The target was a DUF2314 domain-containing protein from Paracoccaceae.

Target sequence: MIRATLAALCLLLSAPAWGQDPTVDVATDDPAMVRAYDGAAATLPAFLDRSGALTGTAGPLFSVKIAVPVDDTGMDDEVIWVSNVRIRRNGKAEGTLDNEPVAMPGKHAGDRIKFHLDDIRDWSLIGADQKLYGHYTTRVLLDHMDGAQADALRRILSENPVPADWQ

Starting nanobody, numbered sequentially along the chain: QVQLVESGGGLVQAGDSLRLSCAASGRTPISFVMGWFRQAPGKERERVASIYYDGKTTDYADSVKGRFTISRDNAKRTLYLQMNTLKPEDTAVYYCAATKYGDYDYWGQGTQVTVSS

A model of the two together, with the target as the first chain:
Amino acid sequence: MIRATLAALCLLLSAPAWGQDPTVDVATDDPAMVRAYDGAAATLPAFLDRSGALTGTAGPLFSVKIAVPVDDTGMDDEVIWVSNVRIRRNGKAEGTLDNEPVAMPGKHAGDRIKFHLDDIRDWSLIGADQKLYGHYTTRVLLDHMDGAQADALRRILSENPVPADWQ
Amino acid sequence: QVQLVESGGGLVQAGDSLRLSCAASGRTPISFVMGWFRQAPGKERERVASIYYDGKTTDYADSVKGRFTISRDNAKRTLYLQMNTLKPEDTAVYYCAATKYGDYDYWGQGTQVTVSS
């Protein structure tokens, strides 16, 4: 007997995918993850400048990962990818949720969300070579992924997080 | 508002080939990763294969490596699964799924594949 079961079952298939970090999978003080956050932060200004986010809305190939506090649990943040980012001079930002959030009541993928520049933890760019640049946190998580999924992700990730022509 | 629609399922004999298609309709976010999943009666849904936006970066479950080929046509917003050398163990409902990042957010309703011995 086959039962039609909608979107709720997709969570039971979850080996962590490359673009989403479960809030409890990685301690914020893990040395490799700290280095990843530091690397992303150091290169974020160049990313934002090239994305158009500081003067308008970022182009479609540019995304950021933000941390959003989880209400009422005392748990760590929910991390989620956001596209179509705009950042104002006072650091207030907005963008479009790329994924369905777990701990944001009333929000769905495709909705706009407000955040701050300081909430950004990582960035993503699809380069002209079709390689995936940035993804500092994703590169740490490869060792925690299913082997086949990790191998595929290694093939599409650029060797260096920053494109060579950014200097 | 976003729909994934599978087609191409049916009844075949062991050793036969079958090609599944999945068409995306409606307002879809950019699909970085698309995949095929299957669920046999009384079993958990399992990943069969996935493919990235480049149309080249793929992964497969061990049980289907060498027999199944995933592909996508980004211009047509269509995902395919070529299934060769089918076995009775491949009998399942096959689901198309898509996401931009992370866990799969969008799912089709499934298409039945039945492989008789």

All structures and outcomes below were computational predictions, and none was checked by experiment.

## Design 1: Y52R

The first design examined Y52R in the binder's CDR2, where the tyrosine lay against the target's helical residues L153 and I156. Predicted binding was greatly diminished. No reliable pose emerged, probably because a charged side chain suited this hydrophobic surface poorly, and the starting nanobody remained the current lead.

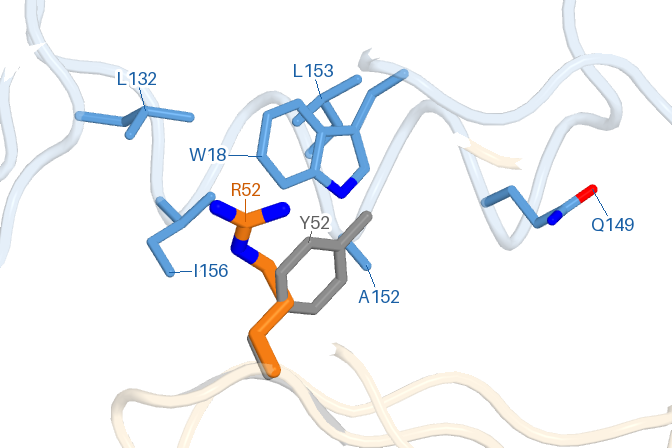
Y52R overlaid on the earlier pose near target L153 and I156, with the old side chain gray, the new one orange and target residues blue. In every panel, a dashed line is a polar contact in that particular model; the text follows the consensus of the predictions, so the two can differ.

## Design 2: F32Y

F32Y added a hydroxyl to a CDR1 ring that had no stable contact with the target. Computed binding was essentially flat. The pose moved and binder D59 reached target Q149, but the tyrosine found no steady partner, and the swap was not kept.

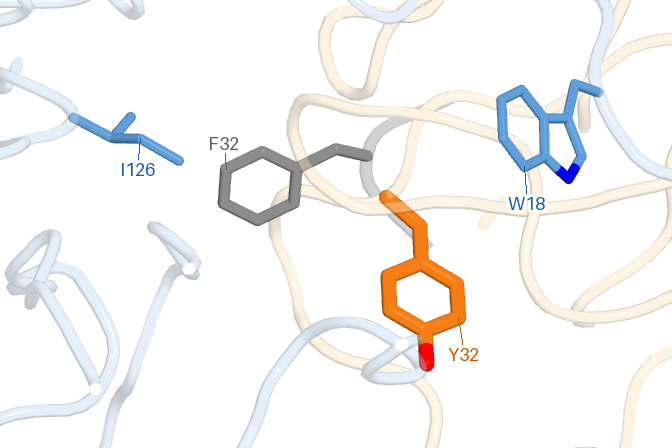
F32Y with target W18 and I126.

## Design 3: R27F

R27F replaced a CDR1 arginine that also lacked a lasting contact. The predicted verdict was a gain, and this design became the current lead. The pose shifted, but F27 made no steady contact either, so the contacts left the improvement unexplained.

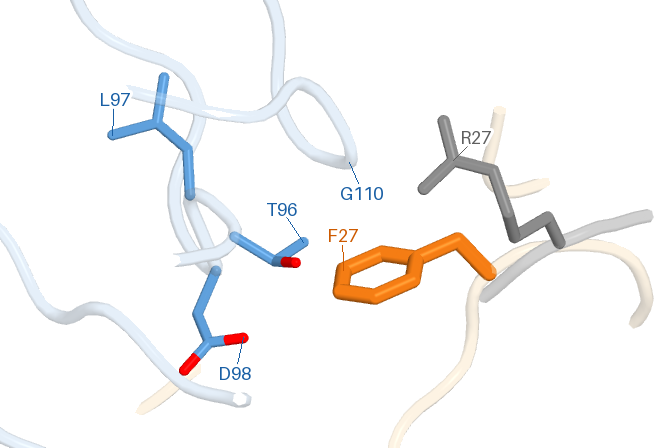
R27F near target T96, L97, D98 and G110, with the old binder overlaid on the new pose.

## Design 4: Y101V

Y101V shortened a CDR3 residue that rested on target W81, L132 and H135. The design came out about level with the current lead in predicted binding and was set aside. In an altered pose, the valine met target L153. Binder I30 gained target D98 and binder F32 gained I126 and L132, while binder T57 left I156. The new packing may have offset the missing ring.

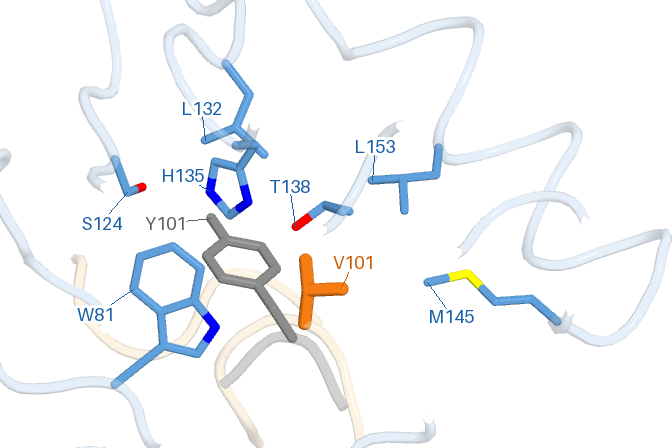
Y101V with target W81, L132, H135 and L153.

## Design 5: Y52S

Y52S removed the binder ring that covered target L153 and I156, leaving a small polar side chain. Modelled binding fell sharply, and no dependable pose was found. Together with Y52R, this suggested that the helix needed a broad, uncharged surface against it.

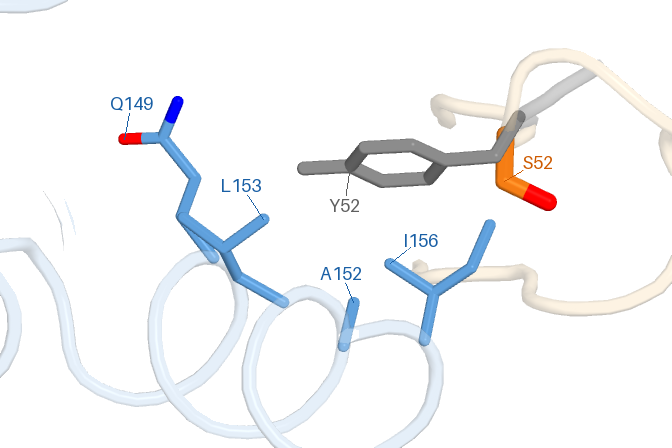
Y52S overlaid on the earlier pose beside target A152, L153 and I156.

## Design 6: I30W

The next design examined I30W, enlarging a CDR1 residue that only grazed target L61. Predicted binding was much diminished. The pose changed and the tryptophan merely brushed target I126, so its bulk may have displaced the binder without adding useful packing.

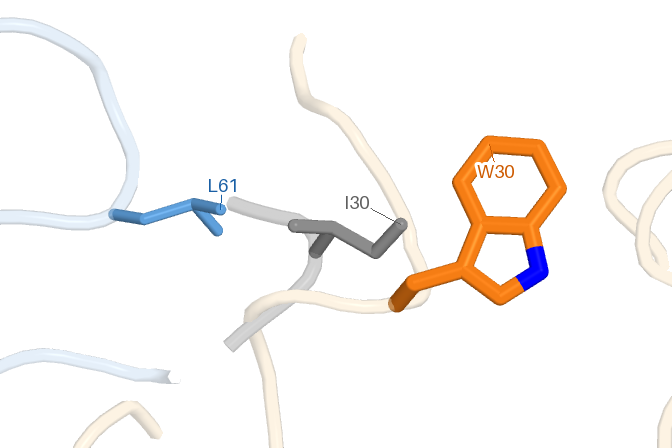
I30W with target L61.

## Design 7: Y106F

Y106F took the hydroxyl off a CDR3 tyrosine that leaned on target A109. Computed binding was up substantially, and the current lead now carried R27F+Y106F. The phenylalanine lay against the target's loop residues N99, E100 and A109, and binder F27 also reached A109. Without a hydroxyl that needed water or a hydrogen-bond partner, the ring could plausibly settle closer to these loops.

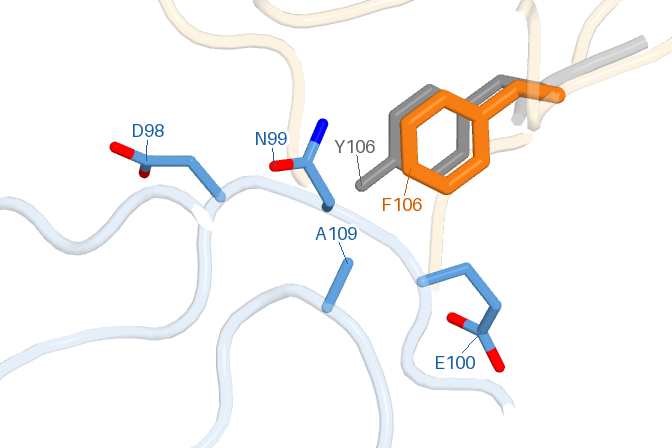
Y106F with target D98, N99, E100 and A109.

## Design 8: D105Y

D105Y replaced a CDR3 aspartate that touched target N99 and E100, hydrogen-bonding to the former and to the backbone of the latter. The predicted verdict was a large loss. In a shifted pose, the tyrosine met target D21 instead. Binder I30 gained L61, but binder F27 lost the contacts it had by then with T96, D98 and A109. The aspartate's hydrogen bonds had probably helped position the binder on these loops.

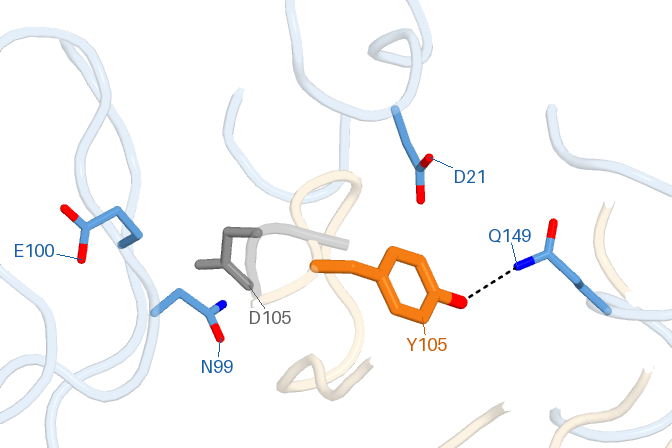
D105Y with target D21, N99 and E100.

## Design 9: F106G

F106G deleted the binder side chain lying on target N99, E100 and A109. The design was predicted to fall behind the current lead. Glycine held no steady contact, the pose moved, and binder F27 again left T96, D98 and A109, suggesting that the ring at 106 supported the packing of F27.

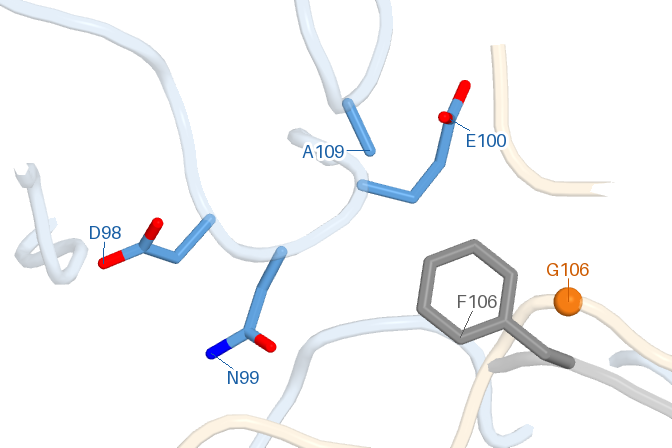
F106G with target D98, N99, E100 and A109.

## Design 10: Y53H

Y53H altered a CDR2 tyrosine that contacted target I126, Q130, L132 and I156 and hydrogen-bonded to the Q130 backbone. With the swap in place, modelled binding rose, and the current lead became R27F+Y53H+Y106F. Histidine kept the hydrogen bond and the three aliphatic partners, although it no longer packed against Q130, and binder D105 lost its packing on N99. The smaller ring may have fitted better, but the contacts did not establish why.

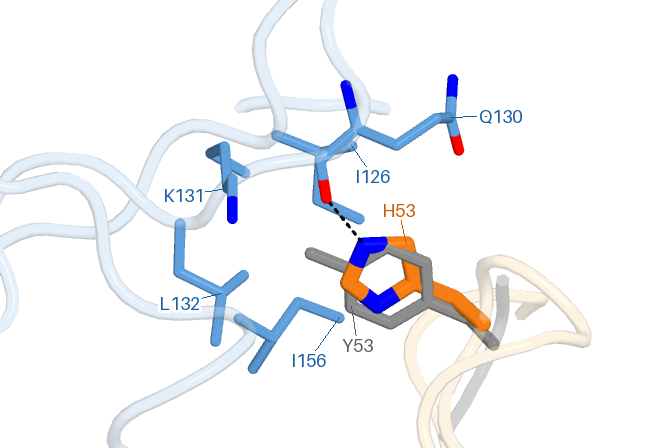
Y53H with target I126, Q130, L132 and I156.

## Design 11: Y104W

This design examined Y104W at a CDR3 position that only skimmed target Q20. Predicted binding was largely unaffected, and the swap was dropped. Tryptophan found no stable partner, consistent with a position at the margin of the interface.

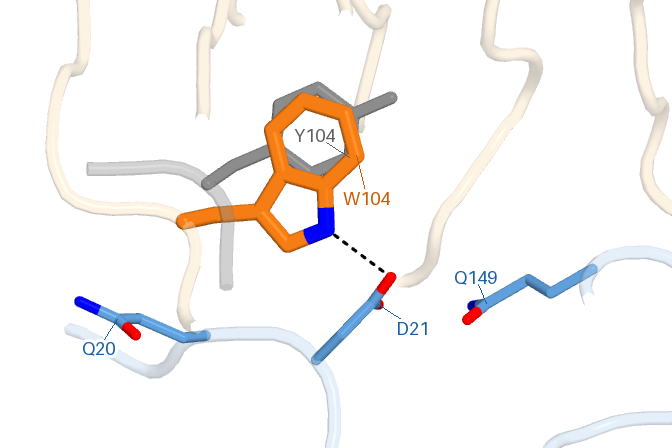
Y104W with target Q20, D21 and Q149.

## Design 12: Y101E

Y101E put an acid in place of the binder ring resting on target W81, L132 and H135. Computed binding was down. In a changed pose, the glutamate formed a salt bridge with target K65 and both touched and hydrogen-bonded to W81 and T138. Binder F32 and D105 gained packing on D98 and N99, respectively, but binder F27 lost T96, L97 and D98. The new polar bonds apparently did not repay the lost aromatic packing.

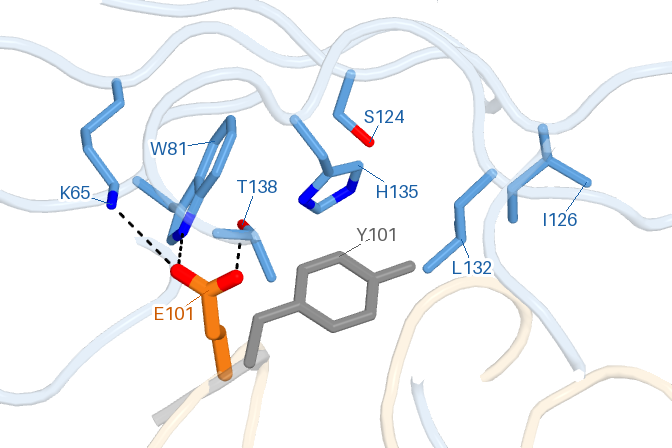
Y101E with target K65, W81, L132, H135 and T138.

## Design 13: F27D

F27D replaced a CDR1 ring that by now spanned target T96, L97, D98, A109 and G110. The predicted verdict was a severe loss, with no credible pose. Aspartate offered little nonpolar surface and may also have been repelled by target D98.

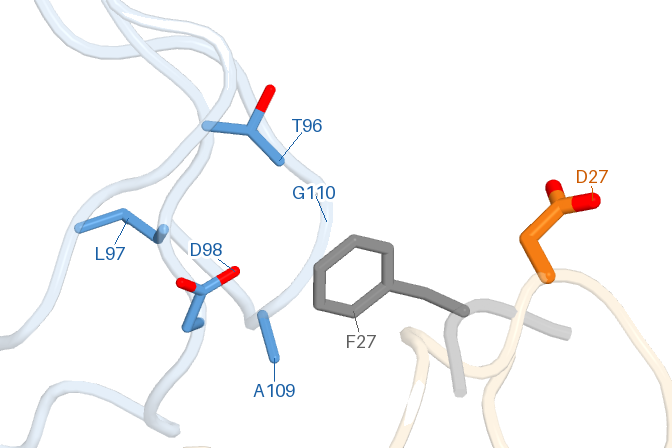
F27D overlaid on the earlier pose near target T96, L97, D98, A109 and G110.

## Design 14: F106E

F106E introduced a charge where the binder's ring met target N99, E100 and A109. The design came out far behind the current lead in predicted binding. Glutamate scarcely reached A109, and binder F27 lost T96, L97 and D98, though binder D105 regained its packing on N99. As with glycine, the missing ring was a likely cause, perhaps compounded here by repulsion from target D98 and E100.

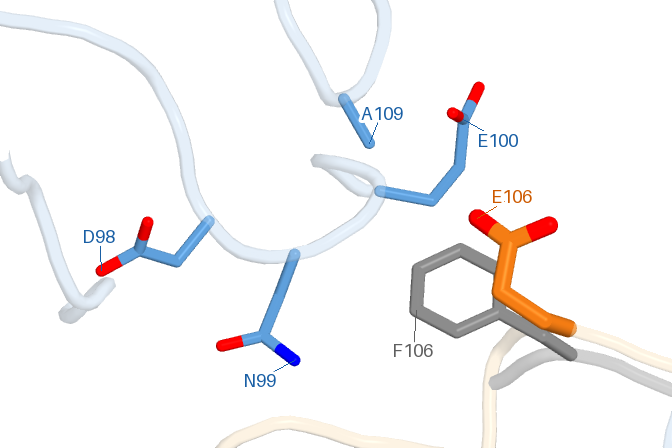
F106E with target D98, N99, E100 and A109.

## Design 15: T57K

T57K lengthened a CDR2 threonine that sat against A152 and I156 on the target's helix. With lysine in place, modelled binding fell steeply and no reliable pose remained. The long side chain may have lacked room, and its charge would have been near target R155.

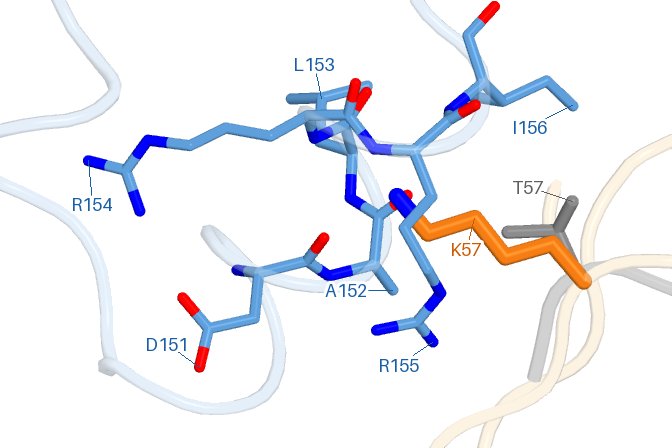
T57K overlaid on the earlier pose beside target A152, R155 and I156.

## Design 16: T57W

Here T57W was examined, putting a large neutral ring in place of the binder threonine touching target A152 and I156. Predicted binding was severely diminished, again without a trustworthy pose. Since lysine and tryptophan fared alike, size seemed a likelier problem than charge.

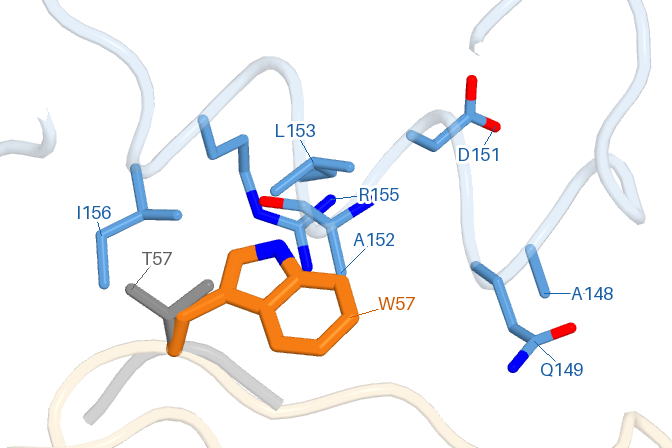
T57W overlaid on the earlier pose beside target A152, R155 and I156.

## Design 17: Y101V

Y101V was tried again, now alongside Y53H+Y106F, with the binder's tyrosine still on target W81, L132 and H135. Computed binding was down heavily. Valine retained only W81. Binder D105 regained packing on N99, but binder F27 lost L97 and D98, and binder K100 lost its backbone hydrogen bond to N99. The compensating contacts of design 4 did not appear, which may explain why the same swap was costly in this background.

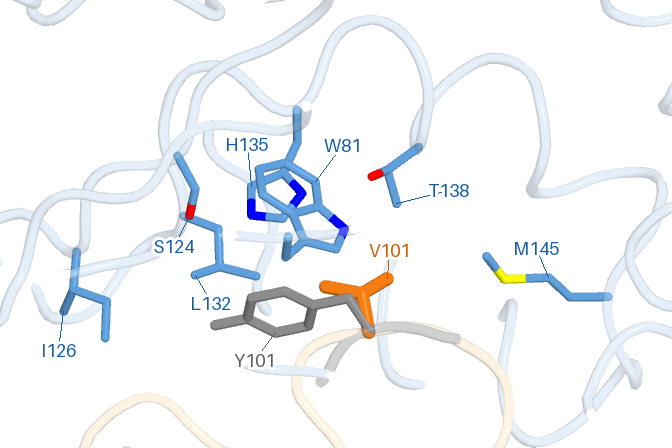
Y101V with target W81, L132 and H135.

## Design 18: Y101R

Y101R placed a positive charge where the binder's tyrosine met target W81, L132 and H135. The predicted verdict was a large loss, and no convincing pose was obtained. Like valine and glutamate in this background, arginine apparently could not reproduce the ring's fit.

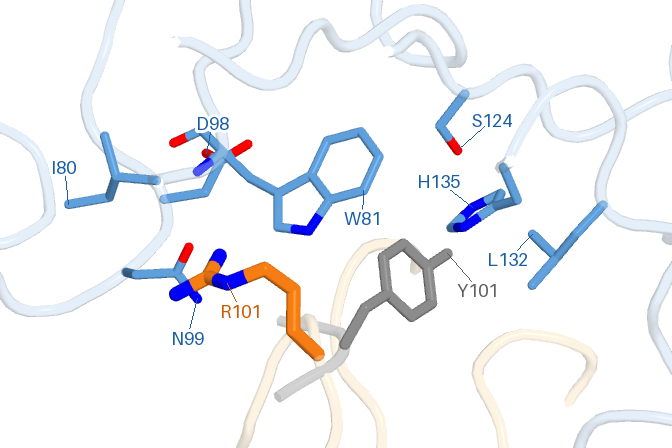
Y101R overlaid on the earlier pose near target W81, L132 and H135.

## What the predictions favored

The best design overall was design 10, carrying R27F+Y53H+Y106F. It was predicted to bind far better than the starting nanobody, and its interface was modelled with confidence.

Final sequence: QVQLVESGGGLVQAGDSLRLSCAASGFTPISFVMGWFRQAPGKERERVASIYHDGKTTDYADSVKGRFTISRDNAKRTLYLQMNTLKPEDTAVYYCAATKYGDYDFWGQGTQVTVSS

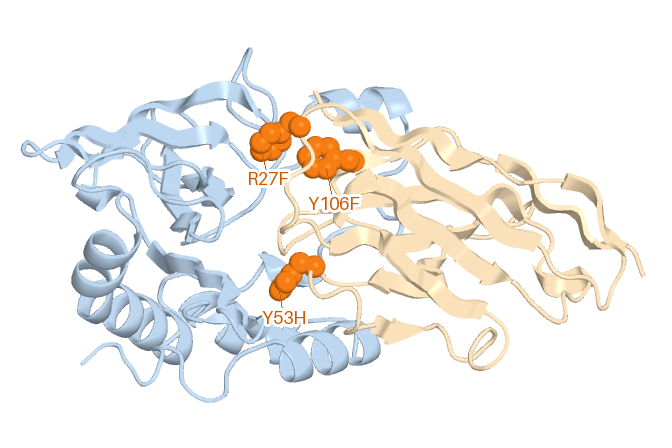
The whole final complex, with the target pale blue, the binder pale orange and the side chains that differ from the start as orange spheres.

Along the target's helix, the predictions favored the binder's aromatic Y52 over L153 and I156 and its compact T57 against A152 and I156. Binder H53 bridged I156, I126 and L132 while hydrogen-bonding to the Q130 backbone, and binder Y101 covered W81, L132 and H135. On the target's 96–100 and 109–110 stretches, phenylalanines were preferred at binder positions 27 and 106, with the small, hydrogen-bonding D105 beside E100. Salt bridges from binder R47 to target D146 and from binder K100 to target D98 were also present, though neither was probed by a swap.

The predictions disfavored charged replacements for the rings at binder positions 27, 52, 101 and 106, small residues at 52 and 106 (and at 101 in the final background), and added bulk at 30, 57 and 105. Conservative swaps at 32 and 104 made little difference. Overall, the modelled target favored uncharged rings on its packing surfaces and small side chains where the binder approached closely.